# Substitutions in an antibody Fv directed at a HEPN domain-containing protein

A histidine on a glutamate-rich helix is the most distinctive residue of this site, which also takes in both ends of the target chain. The target is a HEPN domain-containing protein from Bacillota, possibly a single domain of it, and the binder is an antibody Fv. All structures and outcomes here come from structure prediction, so real binding may differ.

Target sequence: MDIDPPKRWKLFKAELVFRMPQESRKKIKRLLRLGDEYMNSGEEELAEHCYHLSRRLAEEARAVHLLKKIEQRTR

Starting heavy and light chains: VH: QVQLVQSGAEVKKPGSSVKVSCKASGGTFSKYSISWVRQAPGQGLEWMGGIVPILGKTNYAQKFQGRVTITADESTSTAYMELSSLRSEDTAVYYCARRERRKPIPGTNEYELKVIWGQGTTVTVSS VL: QSALTQPASVSASPGQSITISCTGTSSNDIGNHRVSWYQQHPGKAPKLLIFDDSNRASGVSHRFSGSKSGNTASLTISGLQAEDEADYYCASRGFYTKEVFGTGTKVTVL

The two are predicted to dock like this:
Amino acid sequence: MDIDPPKRWKLFKAELVFRMPQESRKKIKRLLRLGDEYMNSGEEELAEHCYHLSRRLAEEARAVHLLKKIEQRTR
Amino acid sequence: QVQLVQSGAEVKKPGSSVKVSCKASGGTFSKYSISWVRQAPGQGLEWMGGIVPILGKTNYAQKFQGRVTITADESTSTAYMELSSLRSEDTAVYYCARRERRKPIPGTNEYELKVIWGQGTTVTVSS
Amino acid sequence: QSALTQPASVSASPGQSITISCTGTSSNDIGNHRVSWYQQHPGKAPKLLIFDDSNRASGVSHRFSGSKSGNTASLTISGLQAEDEADYYCASRGFYTKEVFGTGTKVTVL
């Protein structure tokens, strides 16, 4: 994968949070924060990816409240 | 300033394929997303799909799933859209577009979003 | 693929204001989606006017403004000028480049 080093680390960090053996709601919140951080730095694609991963976890966990928070950031 | 330059117009027979190129020029290698949008004569804009190179992902509209393939070559800064099994209703102008979001003033909530469009490629499908 | 609903055409005299609506459908709700507006002159590629519901793109006149309430987005063009005669499209943003475009509105300056 031919990605600039800083973006490659940001992608790896998001993927690591998604795969970590933690409680789903904790992972969802961490991914939302990470997405917000990336959006604030202008990394829109990486931010959207974080939000998408958090949505997948929230759907699997049936976390309706968190789904609404995710939708407010992503649509 | 980056420009997106597309390949030239094409006339195709039904059942054939077309491959349209979209080259980024006037800048360094781009890792931004590229989307493909078409517009039939007298009709509206229709999203076909896109590629997100940083994620290694492609996404396709369900209508075109199985007929469209979108790729990118980072070494030449060129994206491609190939549409197979062409029909007369595929006659359209095909656009590529590049989306760039950035924060031009650090420490503020102000964002800039640029969408750079290619000039369009006319594909005509007729017998 | 369903499109967002826009009026087919809107016309007004120079100096007047117009508002173009963009309404989501049952399959393409826009209330929780970021909406963009594009301007397209004949024979030209689209140009971004508004992003994230209400933010003007760089270099776009303050005569253009966007808003969203519920499942309807609106583009307002104030102080209508001849060069505003064009087609206008709304679009809702999805993941990974996805956009759902509106049906388009032809603006005629009388």

Numbering is sequential along each chain and follows no antibody scheme. Initially, that histidine, target H52, lies against light F95 and Y96, while heavy CDR-H2 covers target K7, E45, L46 and H49. Each round is made from, and compared with, the best design so far, called the template.

## Round 1

Heavy L55->V/light R93->L is predicted to leave binding about unchanged. The shorter valine in CDR-H2 still rests on target H49. Leucine in CDR-L3 gives up the arginine's salt bridge to target E48, but light F95 and Y96 pick up contacts with that glutamate and may compensate. The starting design remains the template.

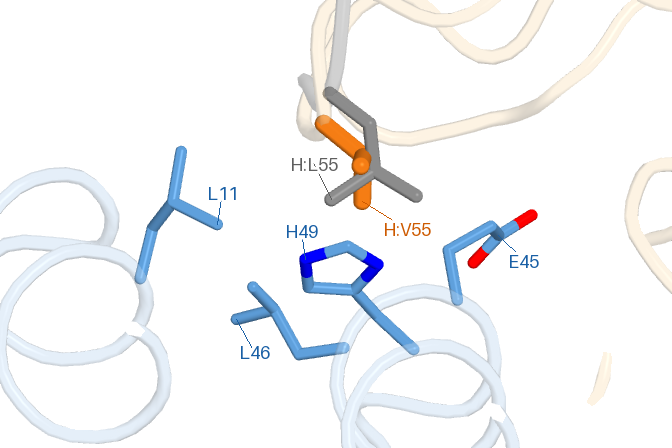
Heavy L55->V near target L11, E45, L46 and H49, with the old side chain gray, the new one orange and target residues blue. These views use one predicted model apiece and draw its polar contacts as dashes; a bond that most other predictions lack is treated as absent in the text.

## Round 2

Heavy P53->F/heavy R101->K/light H33->Q makes little difference to predicted binding and is not kept. In CDR-H3, R101 lies against target M39 and pairs with E44, whereas lysine lies against G42 and pairs with E43. Neighboring glutamates apparently offer a positive side chain a choice of partners. Heavy position 53 and light position 33 at most graze the target, before or after.

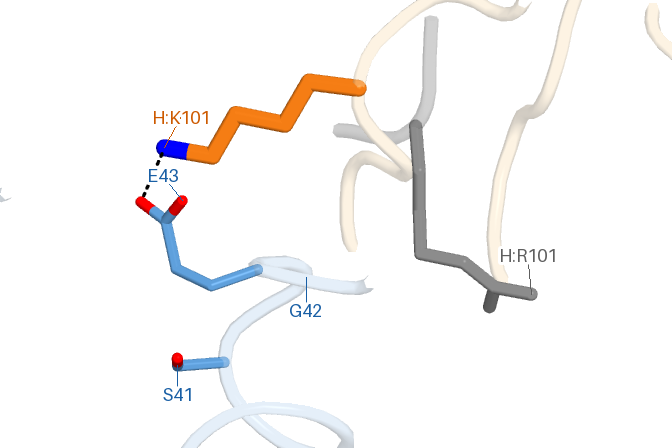
Heavy R101->K with target S41, G42 and E43, the old binder superposed on the new pose.

## Round 3

With heavy K57->L/heavy N109->G, the Fv is predicted to bind more tightly. K57 in CDR-H2 only brushes target H49, leucine makes no lasting contact, and position 109 in CDR-H3 makes none in either form. Elsewhere, light F95 and Y96 engage target E48, but they also do so in round 1 without benefit, so the contacts leave the gain unexplained. Both substitutions enter the template.

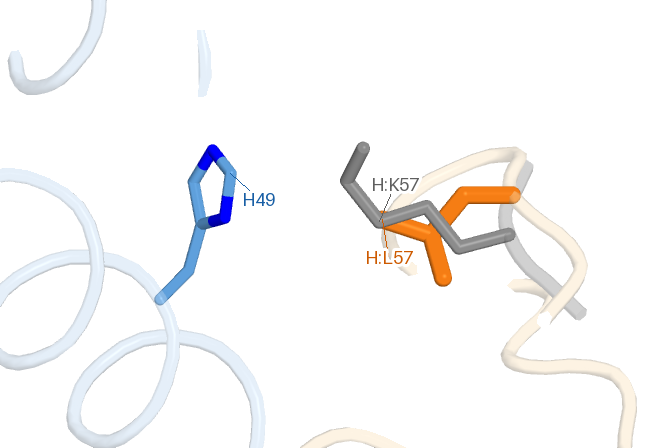
Heavy K57->L beside target H49.

## Round 4

Heavy I51->T/heavy I54->L/light R34->Y is predicted to weaken binding. In CDR-H2, threonine loses the isoleucine's contact with target M1. Leucine at position 54 keeps target L46 but trades K7 and E45 for I3, so its different branching may fit less well. The CDR-L1 tyrosine still lies against target R75 and adds contact with T74. No single substitution can be blamed, and none is retained.

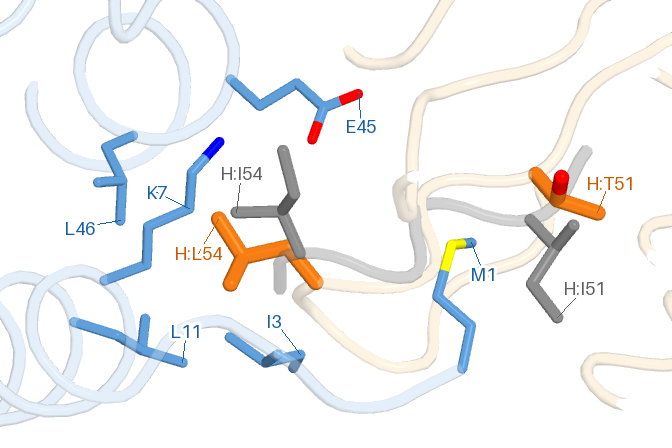
Heavy I54->L and heavy I51->T among target M1, I3, K7, L11, E45 and L46.

## Round 5

The variant heavy P53->Y/heavy L55->F/heavy G56->K is predicted to bind more weakly, and the template stands. Phenylalanine extends the leucine's contacts from target L46 and H49 to L11 and E45. However, tyrosine loses the proline's contact with target M1, and lysine loses the glycine's faint touch on M1 and I3. Replacing both proline and glycine may reshape CDR-H2 enough to outweigh the extra packing.

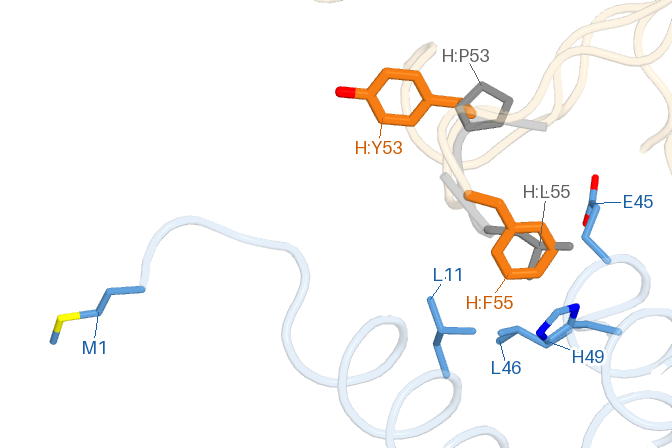
Heavy L55->F and heavy P53->Y with target M1, L11, E45, L46 and H49.

## Round 6

Predicted binding is far weaker with heavy Y32->F/heavy L55->P/light Y96->N, which is discarded. The complex cannot be modelled reliably, so only the old contacts are informative. Y32 has no lasting ones, L55 covers target L46 and H49, and Y96 lies against target H52 while hydrogen-bonding to E48, H49 and H52. Proline could distort CDR-H2, and asparagine lacks the tyrosine's ring and reach.

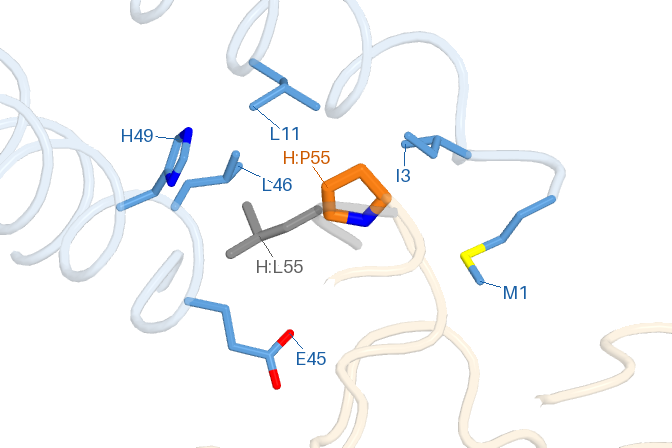
Heavy L55->P superposed on the template's pose, near target M1, I3, L11, E45, L46 and H49.

## Round 7

Heavy I54->G alone is predicted to weaken binding. Isoleucine sits against target L46 and the side chains of K7 and E45, whereas glycine hardly reaches the last two. Although charged at their tips, lysine and glutamate have nonpolar stems, which probably explains why a hydrophobic residue suits this spot. The template keeps I54.

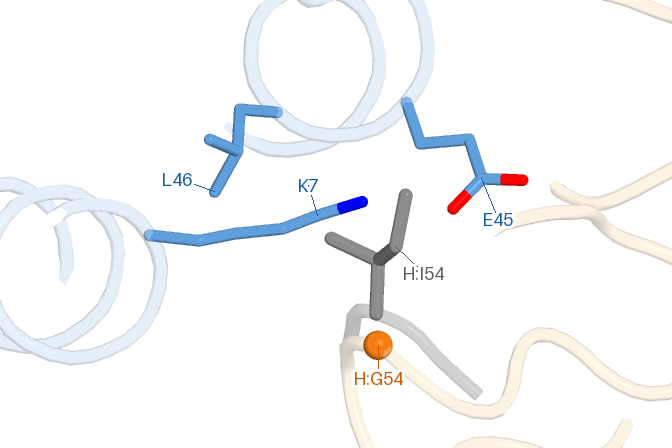
Heavy I54->G beside target K7, E45 and L46.

## Round 8

Heavy G56->A/light N32->K/light Y96->G gives an Fv predicted to bind more weakly. The CDR-L1 lysine adds a salt bridge to target E71, which asparagine merely touches, and alanine loses the marginal contacts of G56. Glycine at light position 96 forfeits all the tyrosine's contacts with target E48, H49 and H52, and the pose shifts. That loss plausibly outweighs the new ion pair. The template is unchanged.

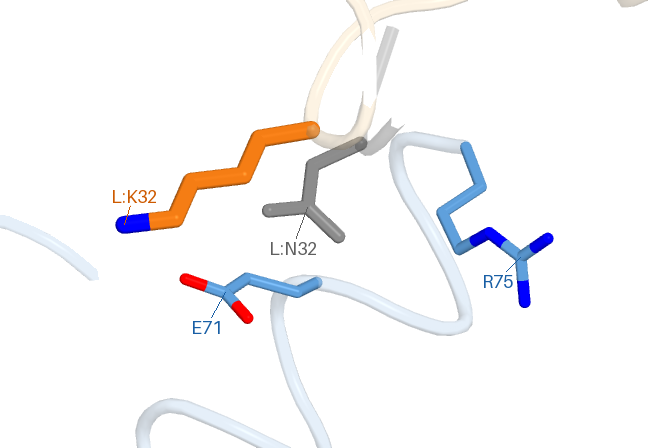
Light N32->K with target E71 and R75.

## Round 9

Heavy S30->N/heavy I34->L/light F95->W is predicted to strengthen binding. Tryptophan keeps the phenylalanine's contacts with target E48, H52 and T74, and its larger ring system also reaches Y51. In CDR-H1, N30 just grazes target D2, and position 34 stays out of contact. Heavy R99 and R101 also take over from R102 in pairing with target E44. The broader aromatic contact is an appealing explanation, though not isolated here. All three substitutions are carried forward.

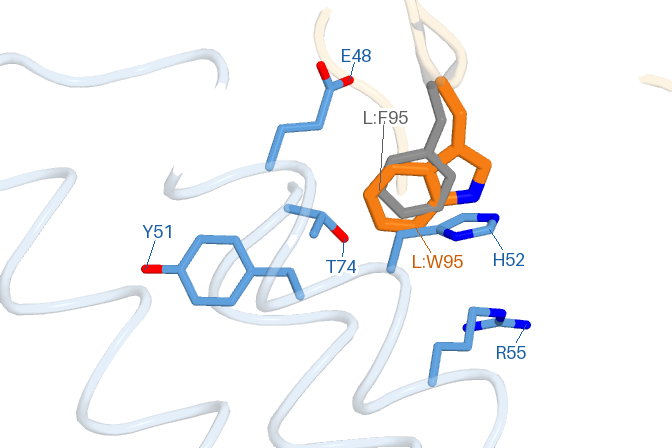
Light F95->W among target E48, Y51, H52, R55 and T74.

## Round 10

Heavy R101->A/light Y96->N is predicted to weaken binding greatly and is set aside. No trustworthy pose emerges. Alanine cannot reproduce the arginine's salt bridge to target E44, and asparagine is unlikely to cover target H49 and H52 as tyrosine does. Y96->N is shared with the similar collapse in round 6, which casts suspicion on it without proving it responsible.

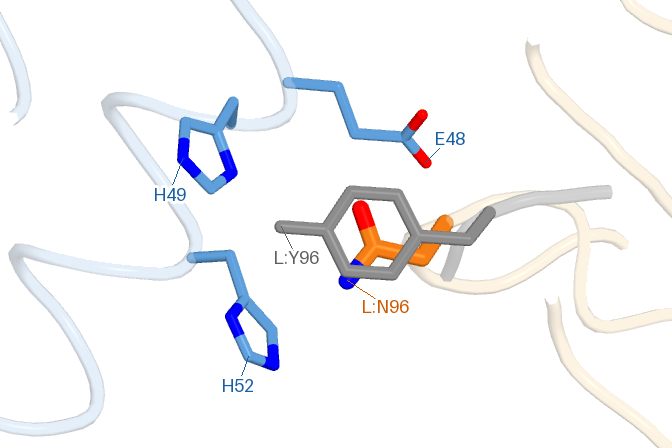
Light Y96->N superposed on the template's pose, beside target E48, H49 and H52.

## Round 11

Weaker binding is predicted for heavy Y111->H/light G94->S. Histidine in CDR-H3 still touches target M39 but lacks the tyrosine's hydrogen bond to its backbone. Serine, like glycine, only skims target E48, yet nearby light Y96 loses its hydrogen bonds to E48 and H52, perhaps because CDR-L3 adjusts. Neither substitution is adopted.

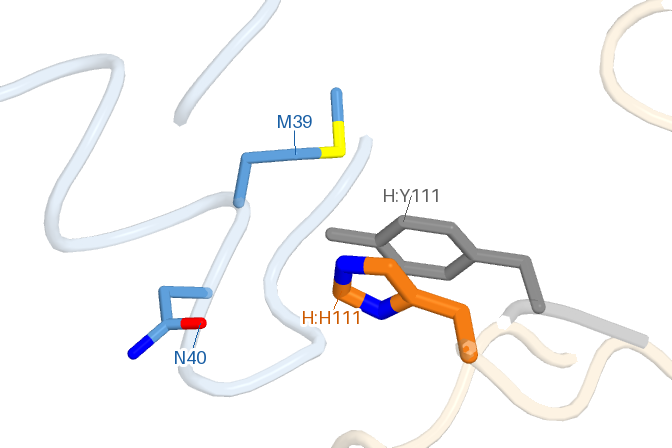
Heavy Y111->H next to target M39 and N40.

## Round 12

The pair heavy F29->S/light W95->F is predicted to bind far more weakly and is dropped. Its pose is too uncertain to read. F29 in CDR-H1 has no lasting target contact in the template, while W95 spans target E48, Y51, H52 and T74. Earlier templates dock with F95, so that reversion alone seems an unlikely cause of so large a loss.

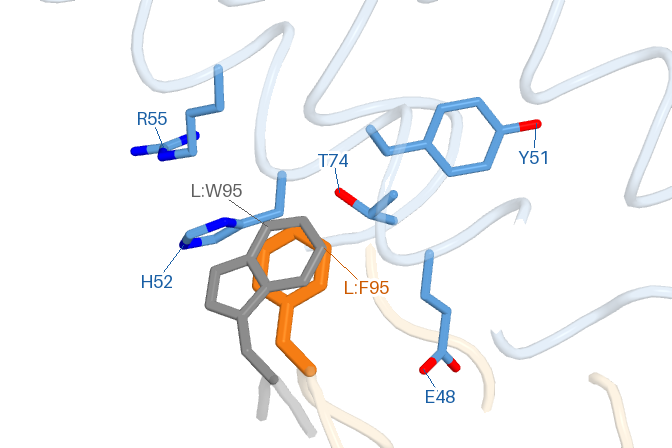
Light W95->F with target E48, Y51, H52, R55 and T74.

## Round 13

Light R34->I is predicted to strengthen binding. Arginine hydrogen-bonds to the backbone of target R73 and R75, whereas isoleucine simply rests against R75. Removing a positive charge beside these arginines may help. The pose also shifts: heavy L55 gains target E45 and L46, while heavy R99 and R101 lose their salt bridges to E44, and R101 approaches the like-charged target K7. This variant becomes the template.

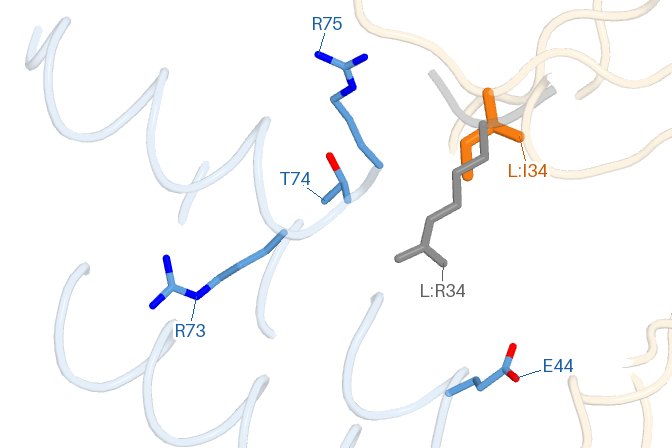
Light R34->I with target E44, R73, T74 and R75.

## Round 14

On its own, heavy F29->S is predicted to weaken binding sharply. Neither residue makes lasting contact with the target. Phenylalanine here commonly points into the heavy domain and supports CDR-H1, so serine may loosen the loop. Consistent with this, nearby heavy K31 now approaches the like-charged target K7. The same substitution could account for round 12, and F29 stays.

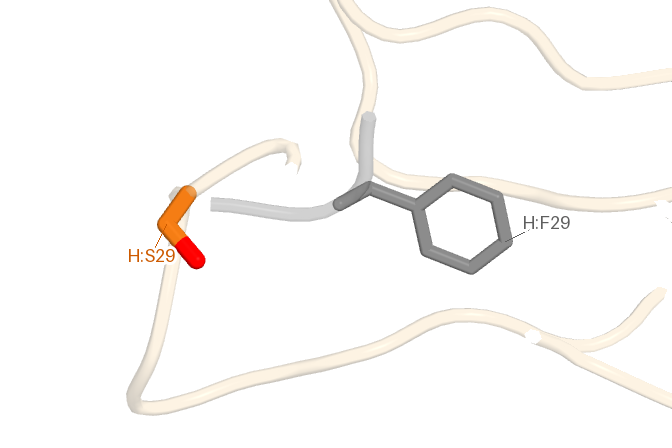
Heavy F29->S, with the old binder superposed on the new pose and no target residue close enough to draw.

## Round 15

Heavy F29->S/heavy T108->S/light I34->R is predicted to bind far more weakly. Both heavy positions remain out of contact. The restored arginine lies against target R75 with a hydrogen bond between their backbones. Heavy R99 and R101 regain target E44, while heavy L55 loses E45 and L46, largely reversing round 13. F29->S by itself incurs a loss of this kind, so the other two effects are unresolved. The template is retained.

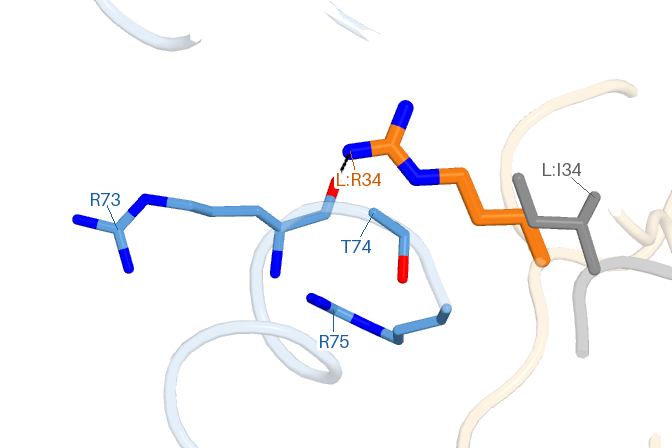
Light I34->R beside target R73, T74 and R75.

## The resulting design

The best design comes from round 13 and carries heavy S30->N/I34->L/K57->L/N109->G and light R34->I/F95->W. It is predicted to bind far more tightly than the starting Fv, with moderate confidence in the modelled interface.

Final heavy and light chains: VH: QVQLVQSGAEVKKPGSSVKVSCKASGGTFNKYSLSWVRQAPGQGLEWMGGIVPILGLTNYAQKFQGRVTITADESTSTAYMELSSLRSEDTAVYYCARRERRKPIPGTGEYELKVIWGQGTTVTVSS VL: QSALTQPASVSASPGQSITISCTGTSSNDIGNHIVSWYQQHPGKAPKLLIFDDSNRASGVSHRFSGSKSGNTASLTISGLQAEDEADYYCASRGWYTKEVFGTGTKVTVL

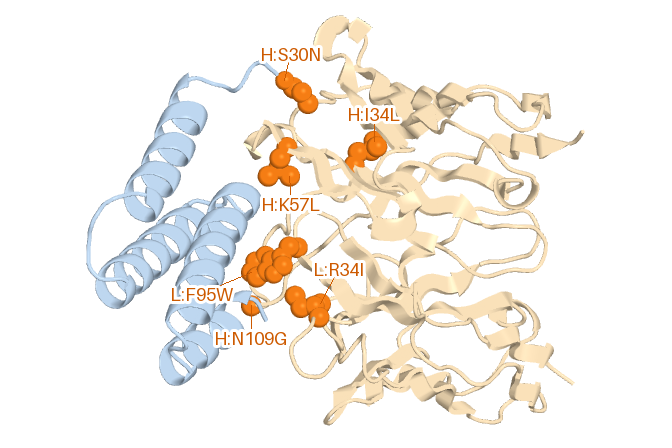
The whole final complex, with the target pale blue, the binder pale orange and side chains that differ from the start as orange spheres.

## What the predictions favor

The predictions favor aromatic side chains over target E48, H49, Y51 and H52. Light W95 supplies a broad surface, and light Y96 combines a ring with hydrogen bonds, although neither is tested alone. They also favor aliphatic residues at heavy positions 54 and 55, against target L46, H49 and the stems of K7 and E45. Heavy R101 and R102 pair with target E45 and E44, though the partners vary between designs. Beside target R75, isoleucine is preferred to arginine at light position 34.

The clearest things to avoid are stripping the side chain from heavy I54 and replacing heavy F29 with serine, even though F29 lies off the interface. Every variant that shrinks light Y96 also fares worse. An added salt bridge or a bulkier side chain does not by itself ensure tighter predicted binding.